# Shaping a nanobody against MlaB

The target is MlaB from Shewanella, an anti-anti-sigma factor family protein of an ABC-type phospholipid uptake system. The site is mostly helical, with hydrophobic patches among polar side chains and adjoining loops.

Target sequence: MVEFVQQGNICHLKGRLSQDQVIALWPQRQSLLSQDTQILSLSELEYSDSAGVAFLLALVRQHATPLQLCSASAQLKKLIDLYDLQSFFSEEAN

Starting nanobody: QVQLVESGGGLVQPGGSLRLSCAASGFTSPGQFLLLLGWFRQAPGQGLEAVAAIIELDGGAYYADSVKGRFTISRDNSKNTLYLQMNSLRAEDTAVYYCAAGLVSESGYGSGESYWGQGTLVTVSS

Predicted starting complex, target first:
């Protein structure tokens, strides 16, 4: 169970982002964030797995402007490294 | 551009089986990566429900609780085809089944895309 809590230009993800949540949320993923969102705060994301990483990647890349992930857990950073996905989350394209 | 074409739907009796196919094309664009291939369904008067999906990062298969043990998702990469084997079908499985693909681009923003087929009808009735 994952919750999206918008506070200005920051969206806080809370709870669990795993296969069940990713598949259930996939059809409406484009409406989960406001267009003004600039930061996804992951400090309250208690759990994520490979499906969660895929979903975060989809959110970041579908967004019309750059999104910055903040406070990602060590586990999540290890998964991003494991799948060699840093370039997809990086704002360093310029 | 990605195109998805479902087939294999039809009328079947309860307890029967069907195999759905989704022929996919257009995945060869440079810099695009497939994240998800899956099946979703919509029964009359209901919202869209996830049925099964493959998450490309780890190759893992996900199934909705309502279909676990009865349905199997699989993929033939040589034919770019996604399958859903549906066994022990029940009346509540009656729905239009949609194949879906989620892709992302390594470059640019606003470029992540979801593609959907037109659907194939499965009717489970005596």

All structures and outcomes here are computed, not measured. Each round changes the binder and compares it with the reference, the best design so far. Numbering is sequential along each chain rather than by an antibody scheme.

## Round 1

Q: Binder Y62 in CDR2 rests against target Q19, D20 and I23, while G108 in CDR3 makes a backbone hydrogen bond to target R61. Say we introduce Y62H and G108W. Gain, loss, or no real change in predicted binding?

A: A large loss, with no reliable placement on the target. Histidine offers less packing surface, and tryptophan may distort CDR3. Either could be responsible.

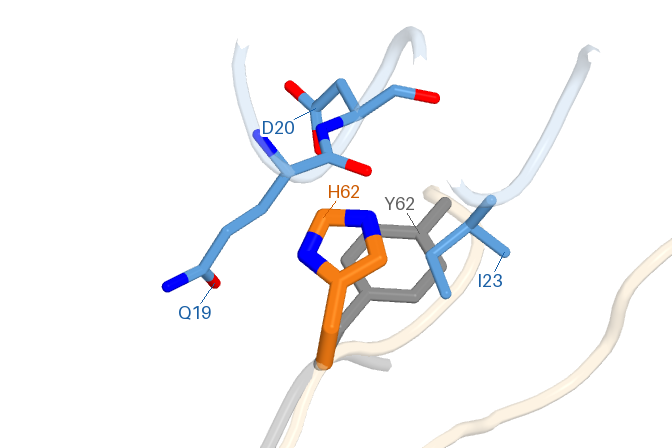
Y62H is shown with the old side chain gray, the new one orange, and target Q19, D20 and I23 blue. Throughout, dashed lines are the polar contacts of just the one model drawn; the text follows the consensus of the predictions, so the two can differ.

## Round 2

Q: Binder L36 in CDR1 touches target W26, and V104 in CDR3 meets target L57, A58 and R61. Is the L36G, V104E variant a predicted improvement?

A: No, it is a long step backward, with no trustworthy binding geometry. Removing one hydrophobic side chain and putting a charge in place of another probably undermines packing.

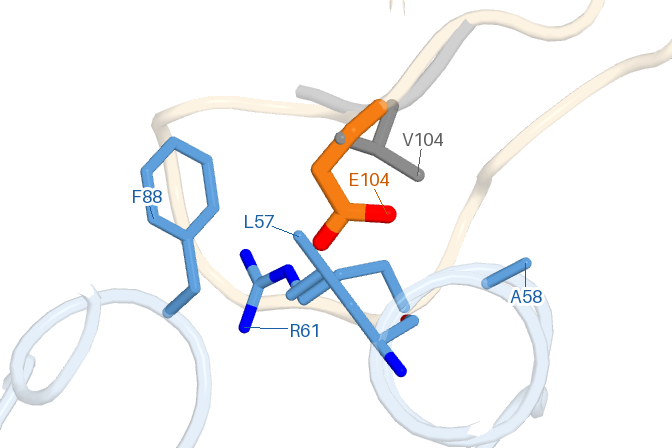
V104E is overlaid on the reference pose near target L57, A58, R61 and F88.

## Round 3

Q: Binder A53 and Y62 in CDR2 share target I23, with Y62 also reaching Q19 and D20. Would A53F and Y62K tighten or loosen the modelled grip?

A: Loosen it greatly, leaving the placement uncertain. Phenylalanine may overfill alanine's space, though lysine's contribution cannot be separated.

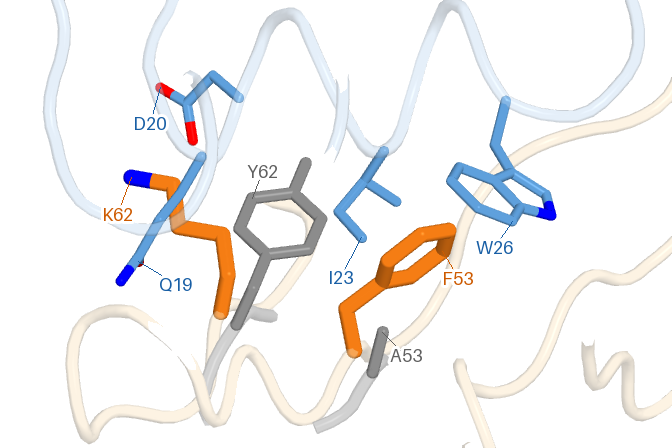
Y62K and A53F are overlaid on the reference pose beside target Q19, D20, I23 and W26.

## Round 4

Q: Binder L35 in CDR1 contacts target A54, L57 and A58. In CDR2, D58 meets target S50, and Y62 meets target Q19, D20 and I23. CDR3's Y109 covers target A64, T65 and P66. Do L35M, D58S, Y62E and Y109N bring a predicted gain, loss, or no real change?

A: A large loss, without dependable contacts. Glutamate may repel target D20, and asparagine gives up an aromatic surface, but neither change is isolated.

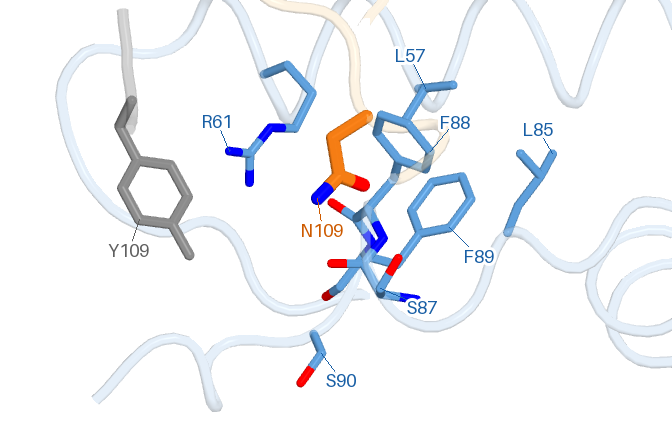
Y109N is overlaid on the reference pose with target residues including R61, S87 and F88.

## Round 5

Q: In CDR2, binder A53 touches target I23, and binder L57 sits among target V53, A54, Y83 and L85. In CDR3, G110 bonds backbone to backbone with target R61 and H63, and G112 grazes target Q30, R61 and Q62. Do A53R, L57T, G110L and G112Y improve predicted binding?

A: No, it is far worse, and no clear complex emerges. Polar replacements may spoil CDR2's hydrophobic contacts, while added bulk may crowd CDR3.

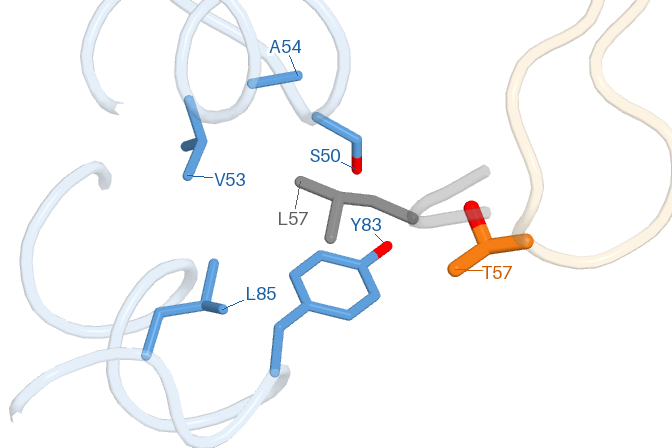
Binder L57T is overlaid on the reference pose near target V53, A54, Y83 and L85.

## Round 6

Q: In CDR3, binder Y109 lies against target A64, T65 and P66, and S114 hydrogen-bonds to target R29. Would Y109F and S114N tighten or loosen the predicted grip?

A: Neither, likely, so the reference stays. F109 retains target T65 and P66, and N114 keeps the R29 bond while leaning against that residue. The tyrosine hydroxyl appears dispensable.

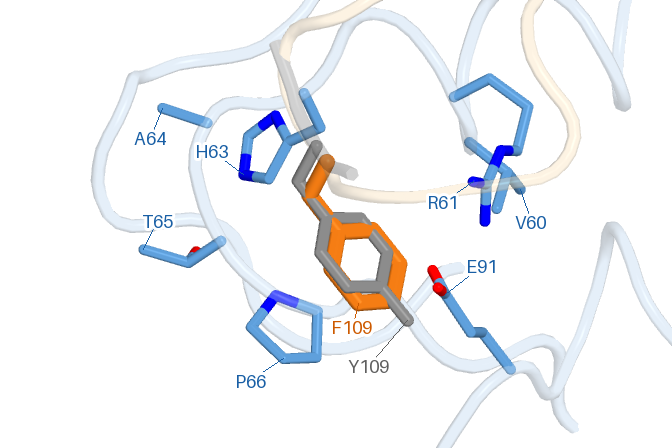
Y109F is shown with target residues including A64, T65 and P66.

## Round 7

Q: Binder F33 in CDR1 and E106 in CDR3 touch target F88. E106 also hydrogen-bonds to target S87 and, by a backbone bond, R61. Binder S107 and G112 brush target R61, with G112 also near Q30 and Q62. Say we make F33L, E106S, S107L and G112I. Predicted gain, loss, or no real change?

A: A loss, with the placement unresolved. Serine may be too short to cover target F88, or the bulkier residues may disturb CDR3.

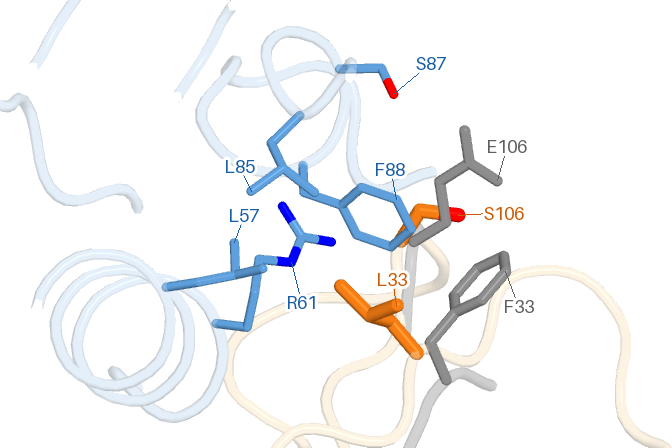
E106S and F33L appear with target L57, R61, L85, S87 and F88.

## Round 8

Q: Binder Y62 meets target Q19, D20 and I23; E106 engages target R61, S87 and F88; Y109 covers target A64 through P66; and S114 bonds to target R29. Is the Y62T, E106R, Y109F, S114D variant a predicted improvement?

A: Yes, and it becomes the reference. T62 hydrogen-bonds to target Q19 and still touches I23. R106 keeps target R61 and F88 but loses S87, F109 adds target R61, and binder I55 gains target V22. D114 forms a salt bridge with target R29 and a hydrogen bond to W26. That charge pairing plausibly helps, although the credit belongs to the set.

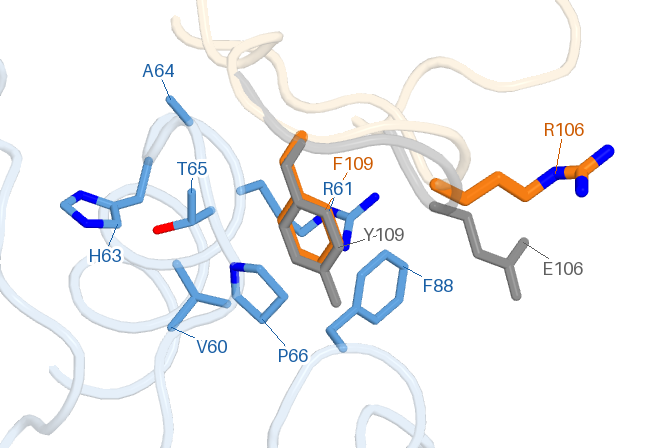
Y109F and E106R appear with target residues including R61, T65, P66 and F88.

## Round 9

Q: Binder L36 contacts target W26, and S105 in CDR3 has a backbone hydrogen bond to target R61. Would L36K and S105T tighten or loosen the modelled grip?

A: Loosen it sharply, with no reliable arrangement. Lysine's charge may be unwelcome in leucine's hydrophobic setting, and branched threonine could strain the loop.

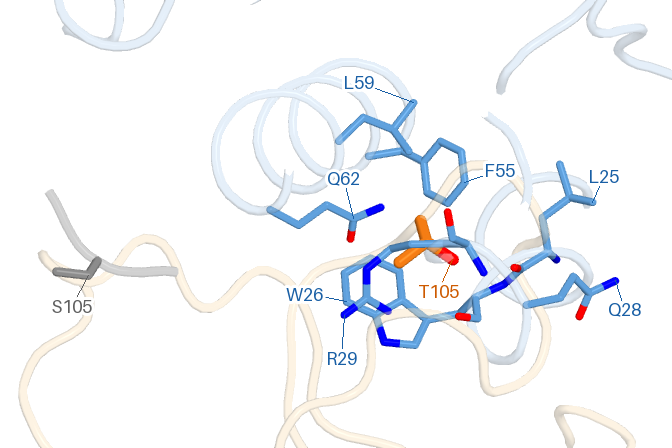
S105T is overlaid on the reference pose with target residues including W26, R29 and Q62.

## Round 10

Q: Binder F33 now touches target L57, while G110 pairs with the backbone of target R61 and H63. Say we introduce F33L and G110W. Gain, loss, or no real change in predicted binding?

A: A large loss, and the binder's position is uncertain. A bulky indole may not fit where the backbones approach each other.

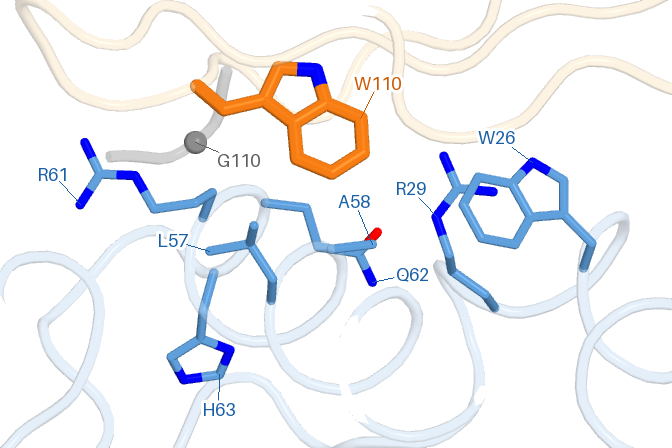
G110W is overlaid on the reference pose with target residues including R61, Q62 and H63.

## Round 11

Q: Binder F33 contacts target L57, and R106 engages target R61 and F88. Do F33W and R106L improve predicted binding?

A: No, they are a step backward. W33 reaches target L57 and L85, and L106 keeps arginine's partners. However, binder L35, F40 and F109 lose target A54, W26 and A64, respectively. The pair may shift the binder enough to weaken packing elsewhere.

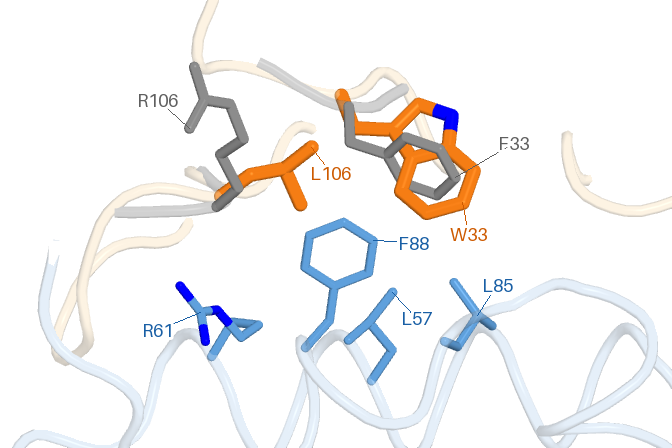
R106L and F33W are shown with target L57, R61, L85 and F88.

## Round 12

Q: Binder F33 touches target L57, L36 touches target W26, G110 bonds to target R61 and H63, and D114 links target W26 and R29. Would F33Q, L36D, G110L and D114T tighten or loosen the predicted grip?

A: Loosen it greatly, leaving no credible placement. Making CDR1's hydrophobic contacts polar and removing the charge opposite target R29 are both plausible costs.

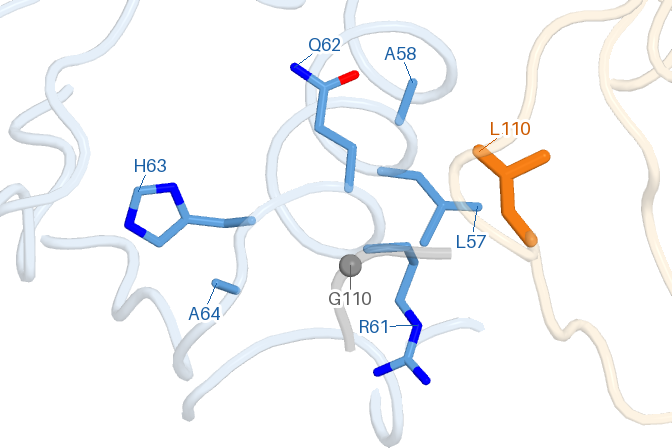
G110L is overlaid on the reference pose with target residues including R61, Q62 and H63.

## Round 13

Q: Binder L35 nestles among target W26, A54, L57 and A58. Binder D58, T62 and G110 hydrogen-bond to target S50, Q19 and the R61/H63 backbone, respectively. Do L35F, D58N, T62S and G110N bring a predicted gain, loss, or no real change?

A: A large loss, with contacts too uncertain to read. Phenylalanine may crowd leucine's niche, and serine lacks a methyl group that could support contact with target I23.

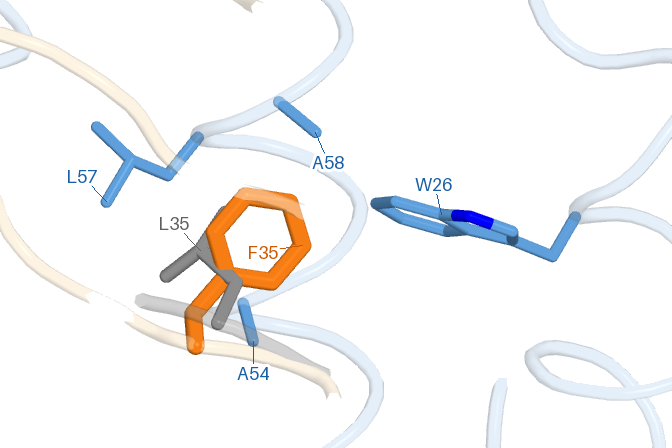
L35F appears with target W26, A54, L57 and A58.

## Round 14

Q: Binder A61 in CDR2 has no consistent target partner, and G102 in CDR3 only grazes target W26. Is the A61L, G102S variant a predicted improvement?

A: Yes, and both changes carry forward. S102 rests against target W26 and hydrogen-bonds to it, while L61 brushes target Q19. In the framework, binder K68 gains a salt bridge with target D20, and A50 reaches target P27. Binder I55 loses target V22, and D114 loses its bond to target W26. Serine may fill a small gap beside the indole, though leucine could also help reseat the binder.

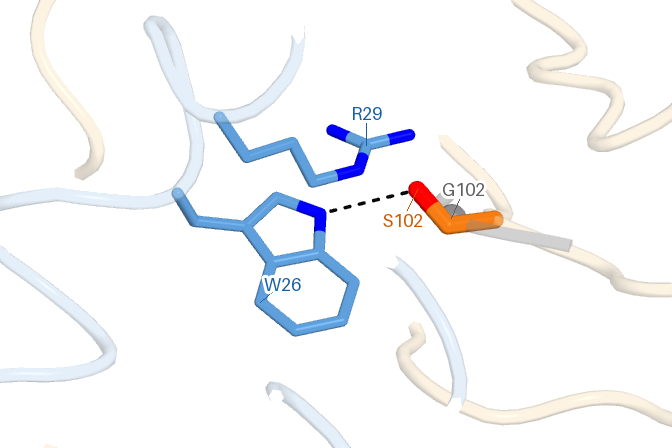
G102S is shown beside target W26 and R29.

## Round 15

Q: Binder S105 makes a backbone hydrogen bond to target R61, which binder S107 only skims. Would S105D and S107L tighten or loosen the modelled grip?

A: Loosen it. D105 keeps the bond and L107 remains marginal, so the contacts do not explain the decline.

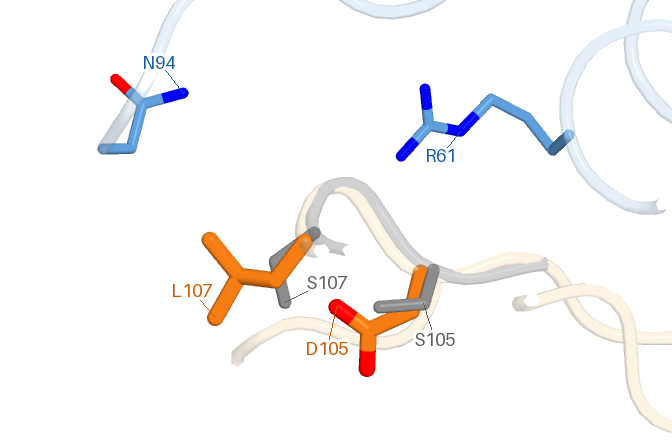
S105D and S107L appear with target R61 and N94.

## Round 16

Q: Binder G60 in CDR2 lightly touches target Q19, and G110 bonds to the backbone of target R61 and H63. Say we make G60Q and G110K. Predicted gain, loss, or no real change?

A: No real change, so neither is kept. Q60 hydrogen-bonds to target Q19 and S50. K110 keeps the bond to target R61 but trades the H63 bond for packing. Binder S111 and D114 add hydrogen bonds to target R61 and Q62, respectively. The new bonds may merely repay the cost of displacing water, and glycine seems not to be essential at binder position 110.

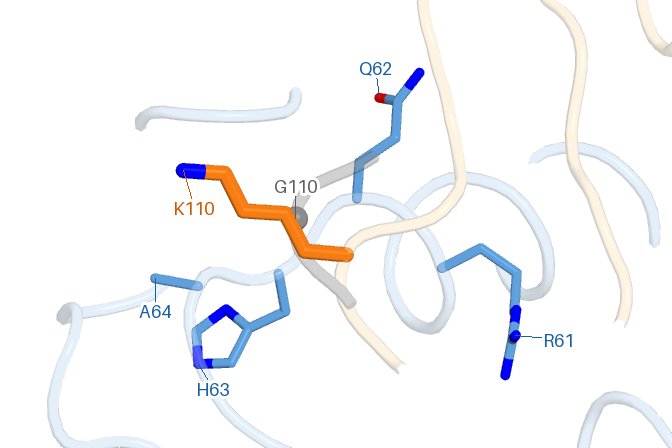
G110K is shown with target R61, Q62, H63 and A64.

## Round 17

Q: In the current reference, binder F33 touches target F88, and G112 skims target R61 and Q62. Do F33L and G112S improve predicted binding?

A: Yes, and the variant becomes the reference. L33 retains target F88, while S112 settles against target Q62. Serine may add contact without crowding. F33L also appears in the losses of rounds 7 and 10, suggesting that its accompanying changes or the surrounding design matter.

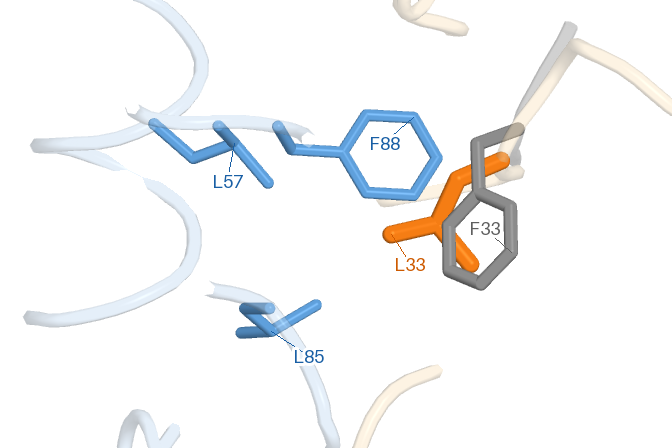
F33L appears with target L57, L85 and F88.

## What the predictions favor

The round 17 design is the best overall, with predicted binding far better than the start. It carries F33L, A61L, Y62T, G102S, E106R, Y109F, G112S and S114D.

Final sequence: QVQLVESGGGLVQPGGSLRLSCAASGFTSPGQLLLLLGWFRQAPGQGLEAVAAIIELDGGLTYADSVKGRFTISRDNSKNTLYLQMNSLRAEDTAVYYCAASLVSRSGFGSSEDYWGQGTLVTVSS

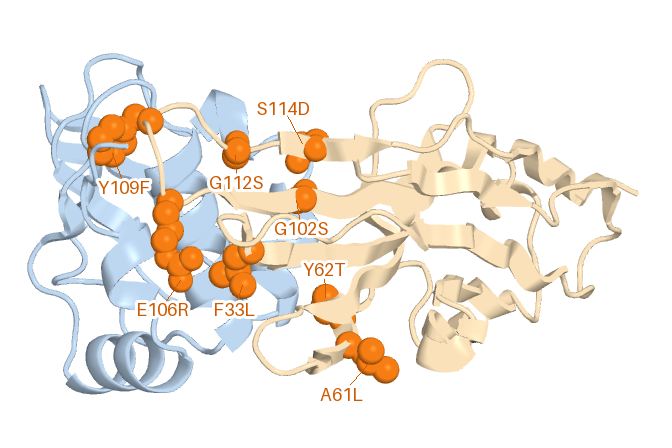
The final complex shows the target in pale blue and the binder in pale orange, with side chains that differ from the start as orange spheres.

The predictions favor a hydrophobic center of moderately sized side chains. Binder L33, L35, L36, L57 and V104 cover a target surface that includes W26, A54, L57, L85 and F88, while framework F40, L48 and A50 meet target P27. CDR3 holds target R61 through backbone bonds from binder positions 105, 106, 108, 110 and 111, so loop shape probably matters. An aromatic ring at binder 109 covers target T65 and P66.

Around this center, the models favor small polar residues at binder 62, 102 and 112, facing target Q19, W26 and Q62. They also favor complementary charges: binder D114 opposite target R29, and binder K68 opposite target D20.

Because every round combines changes, the warnings are tentative. The predictions argue against charge or lost side-chain bulk in the hydrophobic center, large residues at binder 53, 108 and 112, and bulky hydrophobic residues at binder 110.